Fitting a minibinder to the loops of a cobalamin-binding domain

The binder covers a patch of loops and adjoining helix ends on a cobalamin B12-binding domain-containing protein. This surface mixes exposed leucines with histidines, acidic side chains and stretches of accessible backbone. All structures and binding changes described here are computational predictions, not observations.

Target sequence: MVLNRNKIKVLVAKPGLDGHDRGARVLCRFLRDSGYEVIYTGLHKTAEEVANAALQEDVDVLGMSFLSGAHESYVPRILDILKKNGVDLNDMVILVGGTIPEEQFKKMIDLGVDGVFIPGAPMDEISDFIDLKIKEKRDKSSDQHYFVGTKLIKAEDLV

Starting binder, 89 residues: SRRFRNAREFIRWLLEAARLARASDEAKMEFYYELHSDLRNFLGVHPPSTPDGKRAFRRVRAVLKELAADKPEVLEEIEGLVRYKASLE

Predicted starting complex, target first:
């Protein structure tokens, strides 16, 4: 399958009380310059507001940024809202970025997250993973990959 | 963000800010944003394992259990912040 990035819609979200979004804004600019259609939610969104934006925009990719532990409550809540509103997570790429403890990587994947990126991840690794994962999901490939921290791994290698 | 030398100074601010926040739902939300920022900075200097970090967090929990009872996600997020800061020790 040949991917056309200008037909891939990415929502970048900053849910919760944290007011630091410089990294999210830089990522948005990078992804726009890389050819994706990018929507940024802005700061301090509720789980409901993030999920509703993803639904209303019919996004292909949902990226959520957390720097202070909010992912523990927000990620499950957002994904639950999406599923209850008819989203098949196999039709959407779910990314979580930020200060995610390594011992929580598998939990994030088990919830339906496709990629976990730690601070300072090269942004081209994020865009490369988006392209890979979109193709894998659309092709319904039996050979699935996840991004965890700094590594691209096969689903069979998750313990 | 405000600089506090110790838990006593932080708690003095906390109690006055919480008192003022009762004026409206908008004032409460502004307080929650400010609290997140100020507690994050305070715990950067006085980590959760220290006496000042512990004292500040205990008081924050007490305030939020009452003030944010209708929004339990606020306390959940603050507890997550404290766990994150503890992990950096």
């Amino acid at each position: 399958m040949v991917l056309n990035r200008n037909k891939i819609k990415v929502l970048v979200a900053k849910p919760g009380l944290d007011g630091h979004d410089r990294g999210a804004r830089v990522l948005c600019r990078f992804l726009r310059d890389s050819g994706y259609e990018v929507i940024y939610t802005g700061l301090h969104k509720t789980a409901e507001e993030v999920a509703n934006a993803a639904l209303q925009e019919d996004v292909d990719v949902l990226g959520m940024s957390f720097l202070s532990g909010a992912h523990e409550s927000y990620v499950p809540r957002i994904l639950d809202i999406l599923k209850k509103n008819g989203v098949d997570l196999n039709d959407m790429v779910i990314l979580v970025g930020g200060t995610i403890p390594e011992e929580q990587f598998k939990k994030m994947i088990d919830l339906g997250v496709d990629g976990v990126f730690i601070p300072g991840a090269p942004m081209d690794e994020i865009s490369d993973f988006i392209d890979l994962k979109i193709k894998e999901k659309r092709d319904k490939s039996s050979d699935q990959h996840y991004f965890v921290g700094t590594k691209l791994i096969k689903a069979e290698d998750l313990v | 963000s405000r600089r506090f030398r110790n838990a006593r100074e932080f708690i003095r601010w906390l109690l006055e800010a919480a008192r003022l926040a009762r004026a409206s739902d908008e004032a409460k939300m502004e307080f929650y944003y400010e609290l997140h920022s100020d507690l994050r900075n305070f715990l950067g200097v006085h980590p959760p394992s220290t006496p000042d970090g512990k004292r500040a967090f205990r008081r924050v929990r007490a305030v939020l259990k009452e003030l944010a009872a209708d929004k339990p996600e606020v306390l959940e997020e603050i507890e997550g912040l404290v766990r994150y800061k503890a992990s950096l020790e």

The binder meets the target with its second and fourth helices. On helix 2, Y32, Y33 and H36 gather around target L17, while R40 reaches target D18 and H20. On helix 4, E77 hydrogen-bonds to target L17 and Y74, and L81, R83 and Y84 continue along the surface. Every replacement is in the binder, and each candidate is compared with the baseline, the best design so far.

The first candidate carries S37D, and its predicted engagement with the target intensifies. The serine on helix 2 has no stable contact, while the aspartate sits near target D18. Like charges ordinarily repel, so the contacts do not explain the gain. D37 enters the baseline.

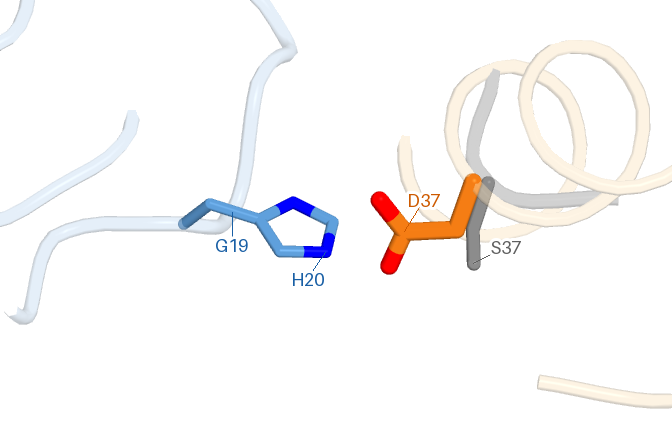
S37D beside target G19 and H20, with the old side chain gray, the new one orange and target residues blue. Here and below, any dashes link polar atoms that lie close in one sampled model; the description keeps to bonds found in a majority of the models.

Per the model, R83M probably leaves recognition of the target intact. Arginine forms a salt bridge with target E72, whereas methionine finds no lasting partner, suggesting that this bridge contributes little. The baseline keeps R83.

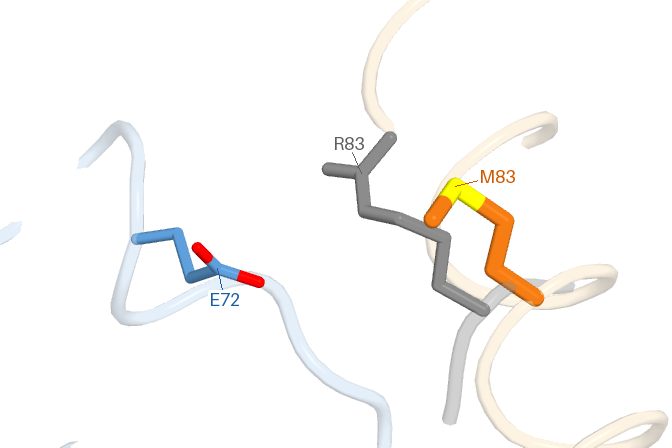
R83M beside target E72.

Placed in the baseline, S87R shifts predicted binding favorably. The serine, near the end of helix 4, makes no consistent contact, but arginine rests against target P101. Its greater reach plausibly extends the interface, and it is retained.

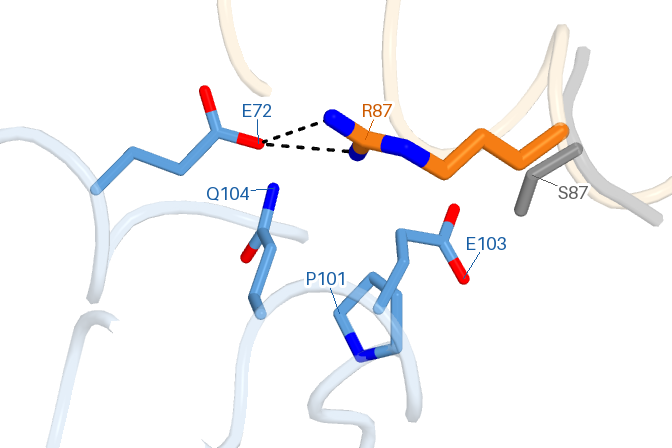
S87R with target E72, P101, E103 and Q104.

With E77F and R83K together, predicted engagement fades sharply. The model cannot place this candidate reliably, and it is dropped. Lysine preserves the charge at 83, but phenylalanine cannot accept the hydrogen bonds that E77 receives from target Y74 and the L17 backbone, making it the likelier cause.

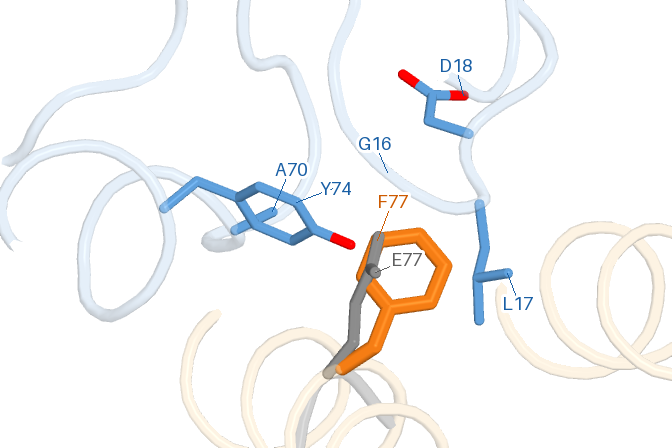
E77F laid onto the baseline pose, with target G16, L17, D18, A70 and Y74.

The pair R8E and Y84F probably enhances recognition, according to the model. Position 8, on helix 1, stays clear of the target, and F84 lies against target S68 and T99 just as the tyrosine does. Losing a hydroxyl may suit that site, or the altered overall charge may help; the contacts do not decide. Both are kept.

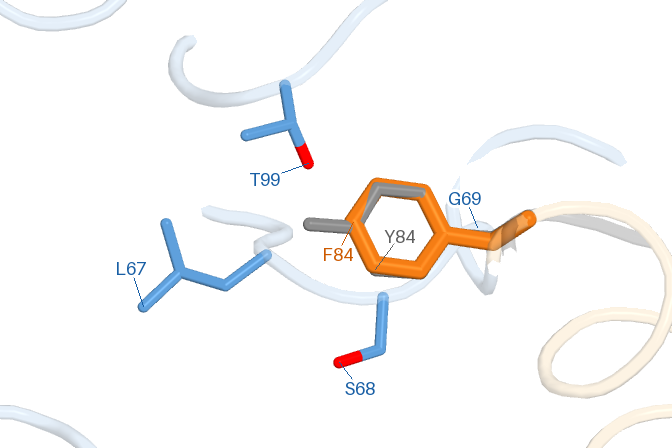
Y84F with target L67, S68, G69 and T99.

Introducing H36Y and E77V shifts predicted binding very unfavorably. No dependable complex emerges, and the baseline stands. Tyrosine may crowd the place where H36 meets target L17 and D18, while valine removes the hydrogen-bonding carboxylate at 77. Either could be responsible.

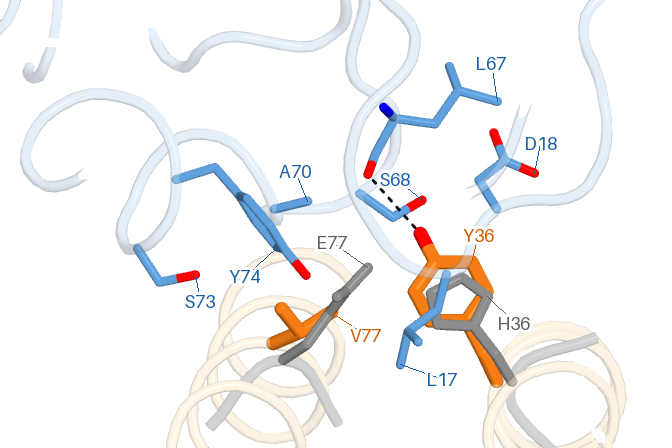
E77V and H36Y with target L17, D18, L67, S68, A70, S73 and Y74.

The candidate with E77D and R83H is expected to engage the target less well. Aspartate preserves the hydrogen bonds to target L17 and Y74 but loses contact with target G16 and A70, although binder I78 now touches target L17. H83 trades the salt bridge with target E72 for a hydrogen bond. Since position 83 tolerates methionine, the shorter reach at 77 seems the likelier cost. Neither replacement is kept.

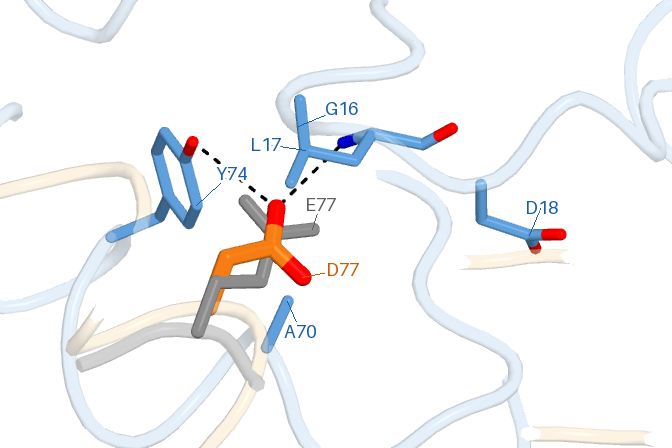
E77D with target G16, L17, D18, A70 and Y74.

Per the model, R40H with N41D probably improves recognition. H40 packs against target H20 and S68, giving up the arginine's hydrogen bond to the latter. D41 hydrogen-bonds to target H20, where asparagine has no regular contact. Nearby, D37 gains a hydrogen bond to the target G19 backbone and touches target H20. This closer polar fit may outweigh losses along helix 4, including the R83 salt bridge. The pair joins the baseline.

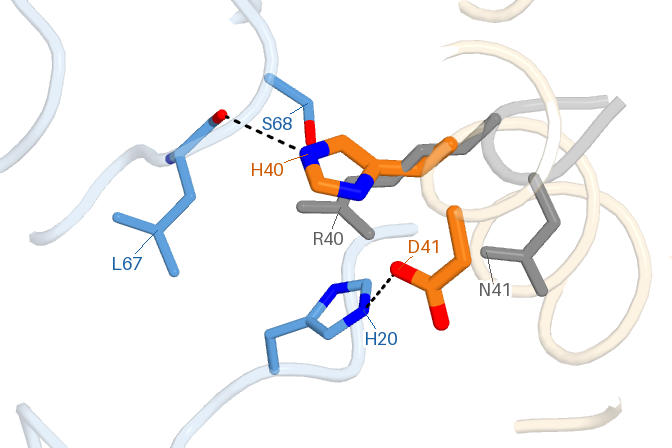
R40H and N41D with target H20, L67 and S68.

In this baseline, H36R and E77L move predicted binding strongly in the unfavorable direction. The binder's placement becomes uncertain, and both are discarded. Leucine offers packing surface but cannot reproduce the glutamate's hydrogen bonds, and a long arginine may fit poorly where H36 meets target L17 and D18.

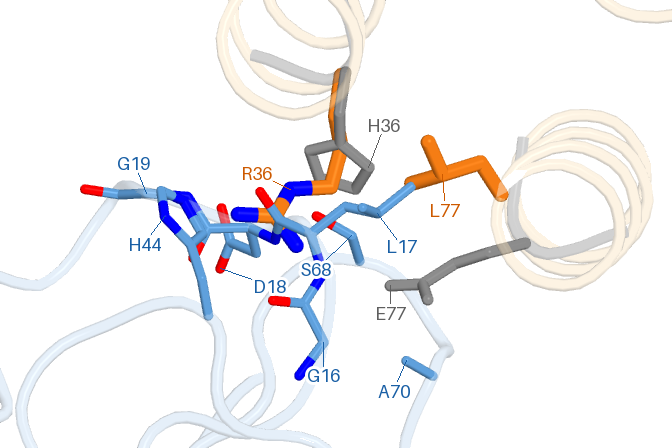
E77L and H36R laid onto the baseline pose, with target G16, L17, D18, G19, H44, S68 and A70.

With H40Q and R59E, modelled engagement intensifies. Where histidine only packs, the flexible glutamine stays against target H20 and hydrogen-bonds to both that residue and the target L67 backbone. Position 59, on helix 3, has no steady contact before or after. The new bonds are the natural explanation, though a charge effect is not excluded. Both carry forward.

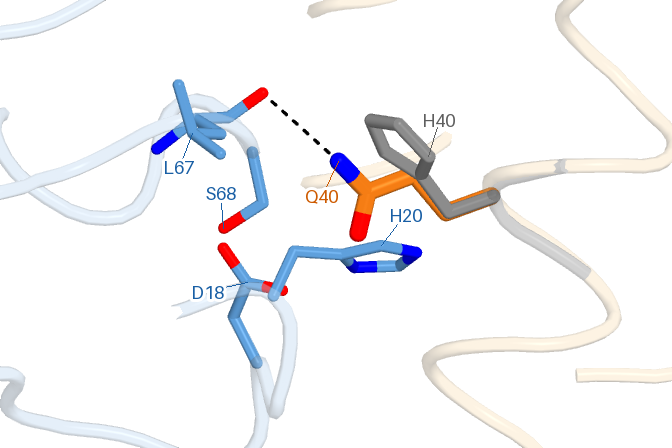
H40Q with target D18, H20, L67 and S68.

Y33N with E77S is predicted to impair recognition severely. The model finds no trustworthy arrangement, and the baseline is unchanged. Asparagine lacks the ring that Y33 lays against target L17 and H44, and serine is probably too short to bridge target L17 and Y74.

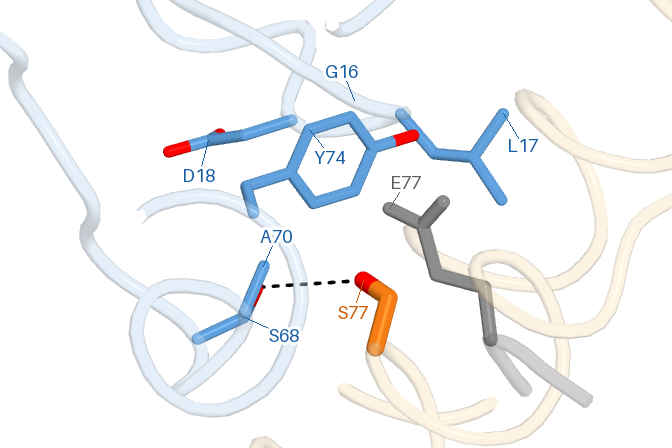
E77S with target G16, L17, D18, S68, A70 and Y74.

Placing E77R and L81T in the baseline gives a large unfavorable shift in computed binding. This candidate has no reliable bound structure and is set aside. Arginine puts hydrogen-bond donors where the target's backbone appears to need an acceptor, and threonine offers less nonpolar surface than L81 presents to target S68.

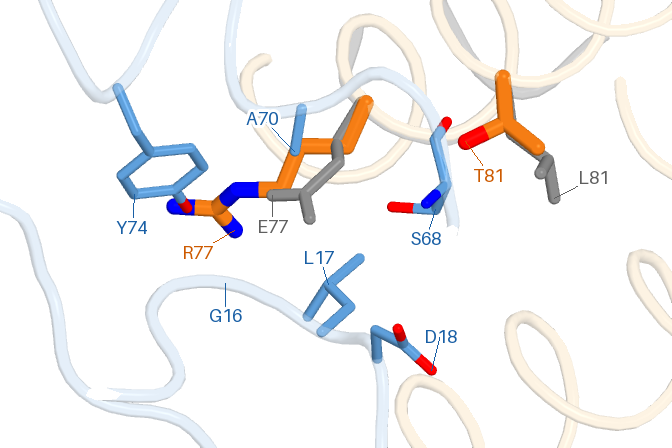
E77R and L81T laid onto the baseline pose, with target G16, L17, D18, S68, A70 and Y74.

The next candidate restores two starting residues through D37S and F84Y, and its predicted engagement fades. Serine loses the aspartate's contacts with target G19 and H20, and Q40 leaves target H20 and L67 for target S68. F84 by now touches target S68, G69, H71, T99 and P101, whereas tyrosine meets only S68 and T99. Both losses may matter, and the baseline keeps D37 and F84.

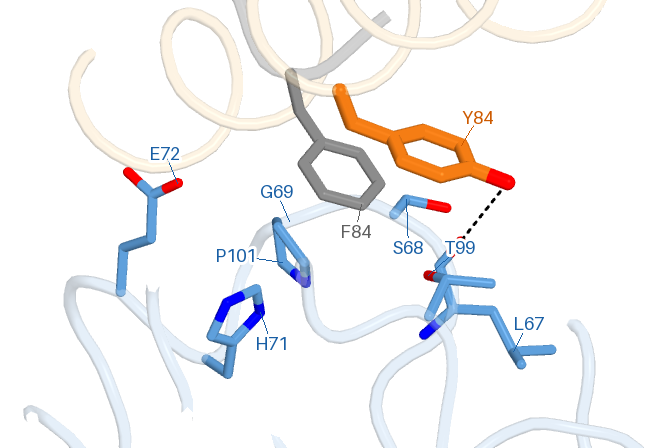
F84Y with target L67, S68, G69, H71, E72, T99 and P101.

Per the model, Y33Q with E77L probably does heavy damage to recognition. No convincing complex forms, and neither is adopted. The pair removes both the aromatic ring and the carboxylate that flank target L17, so their effects cannot be separated.

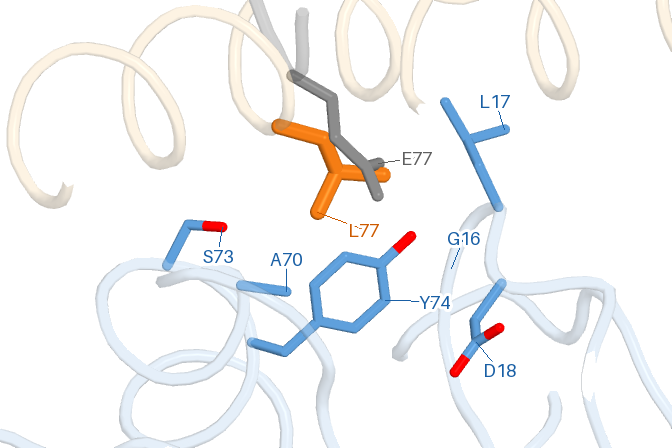
E77L with target G16, L17, D18, A70, S73 and Y74.

D37R and L81V, placed in the baseline, shift predicted binding far to the unfavorable side. Arginine might seem a good match for target D18, yet it makes no persistent contact and forfeits the hydrogen bond to the target G19 backbone. Q40 again leaves target H20 and L67. At 81, packing against target S68 gives way to a hydrogen bond between backbones. The polar network around 37 may matter more than simple charge pairing. Both are rejected.

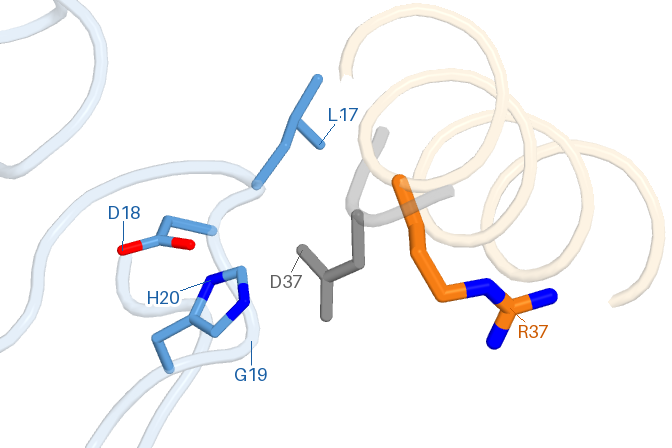
D37R with target L17, D18, G19 and H20.

With Y33E and D37N, expected engagement falls steeply. E33 hydrogen-bonds to target H44 and packs against it, but abandons target L17. N37, though nearly the shape of aspartate, loses the bond to target G19 and only grazes target H20. A neutral amide may be a poor substitute here, although the missing ring could equally explain the decline. The baseline stands.

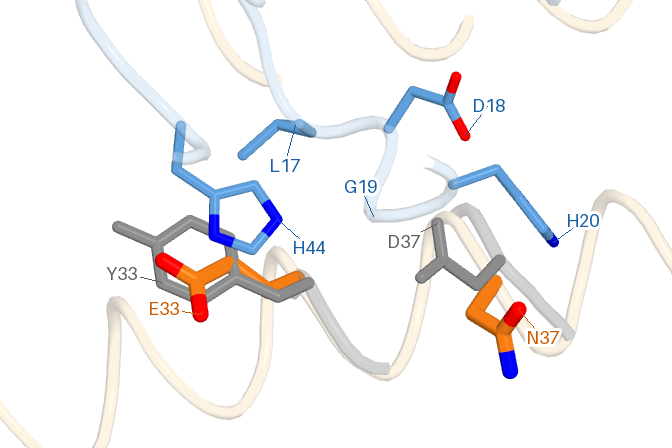
D37N and Y33E with target L17, D18, G19, H20 and H44.

The best design overall carries R8E, S37D, R40Q, N41D, R59E, Y84F and S87R. It is predicted to bind far better than the start, with a confidently modelled interface in which R87 now forms a salt bridge with target E72.

Final sequence: SRRFRNAEEFIRWLLEAARLARASDEAKMEFYYELHDDLQDFLGVHPPSTPDGKRAFREVRAVLKELAADKPEVLEEIEGLVRFKARLE

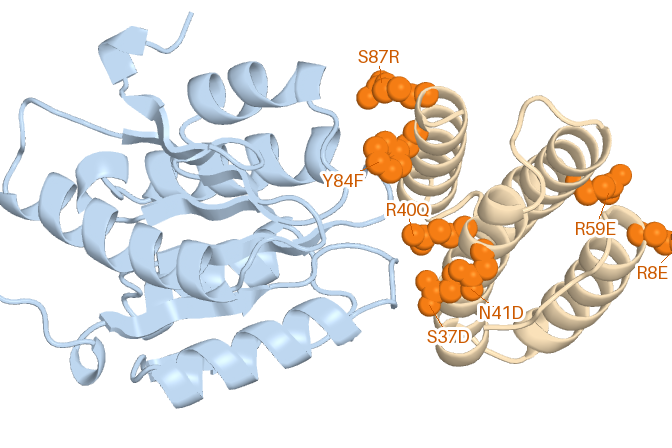
The final complex, with the target pale blue, the binder pale orange and side chains that differ from the start as orange spheres.

For this target, the predictions favor surrounding its L17 with an aromatic ring at binder position 33, histidine at 36 and glutamate at 77, which bonds to the target L17 backbone and Y74. Every candidate that replaces E77 fares worse, with aspartate the least damaging, although each also carries another replacement. Around target G19, H20 and L67, the favored set is polar: aspartate at 37, glutamine at 40 and aspartate at 41. Along helix 4, the predictions favor leucine at 81 against target S68, phenylalanine at 84 reaching target T99 and P101, and arginine at 87, while the salt bridge from 83 appears dispensable. They disfavor designs that lose the carboxylate at 77 or the ring at 33, or that give up D37 merely because it lies near a like charge.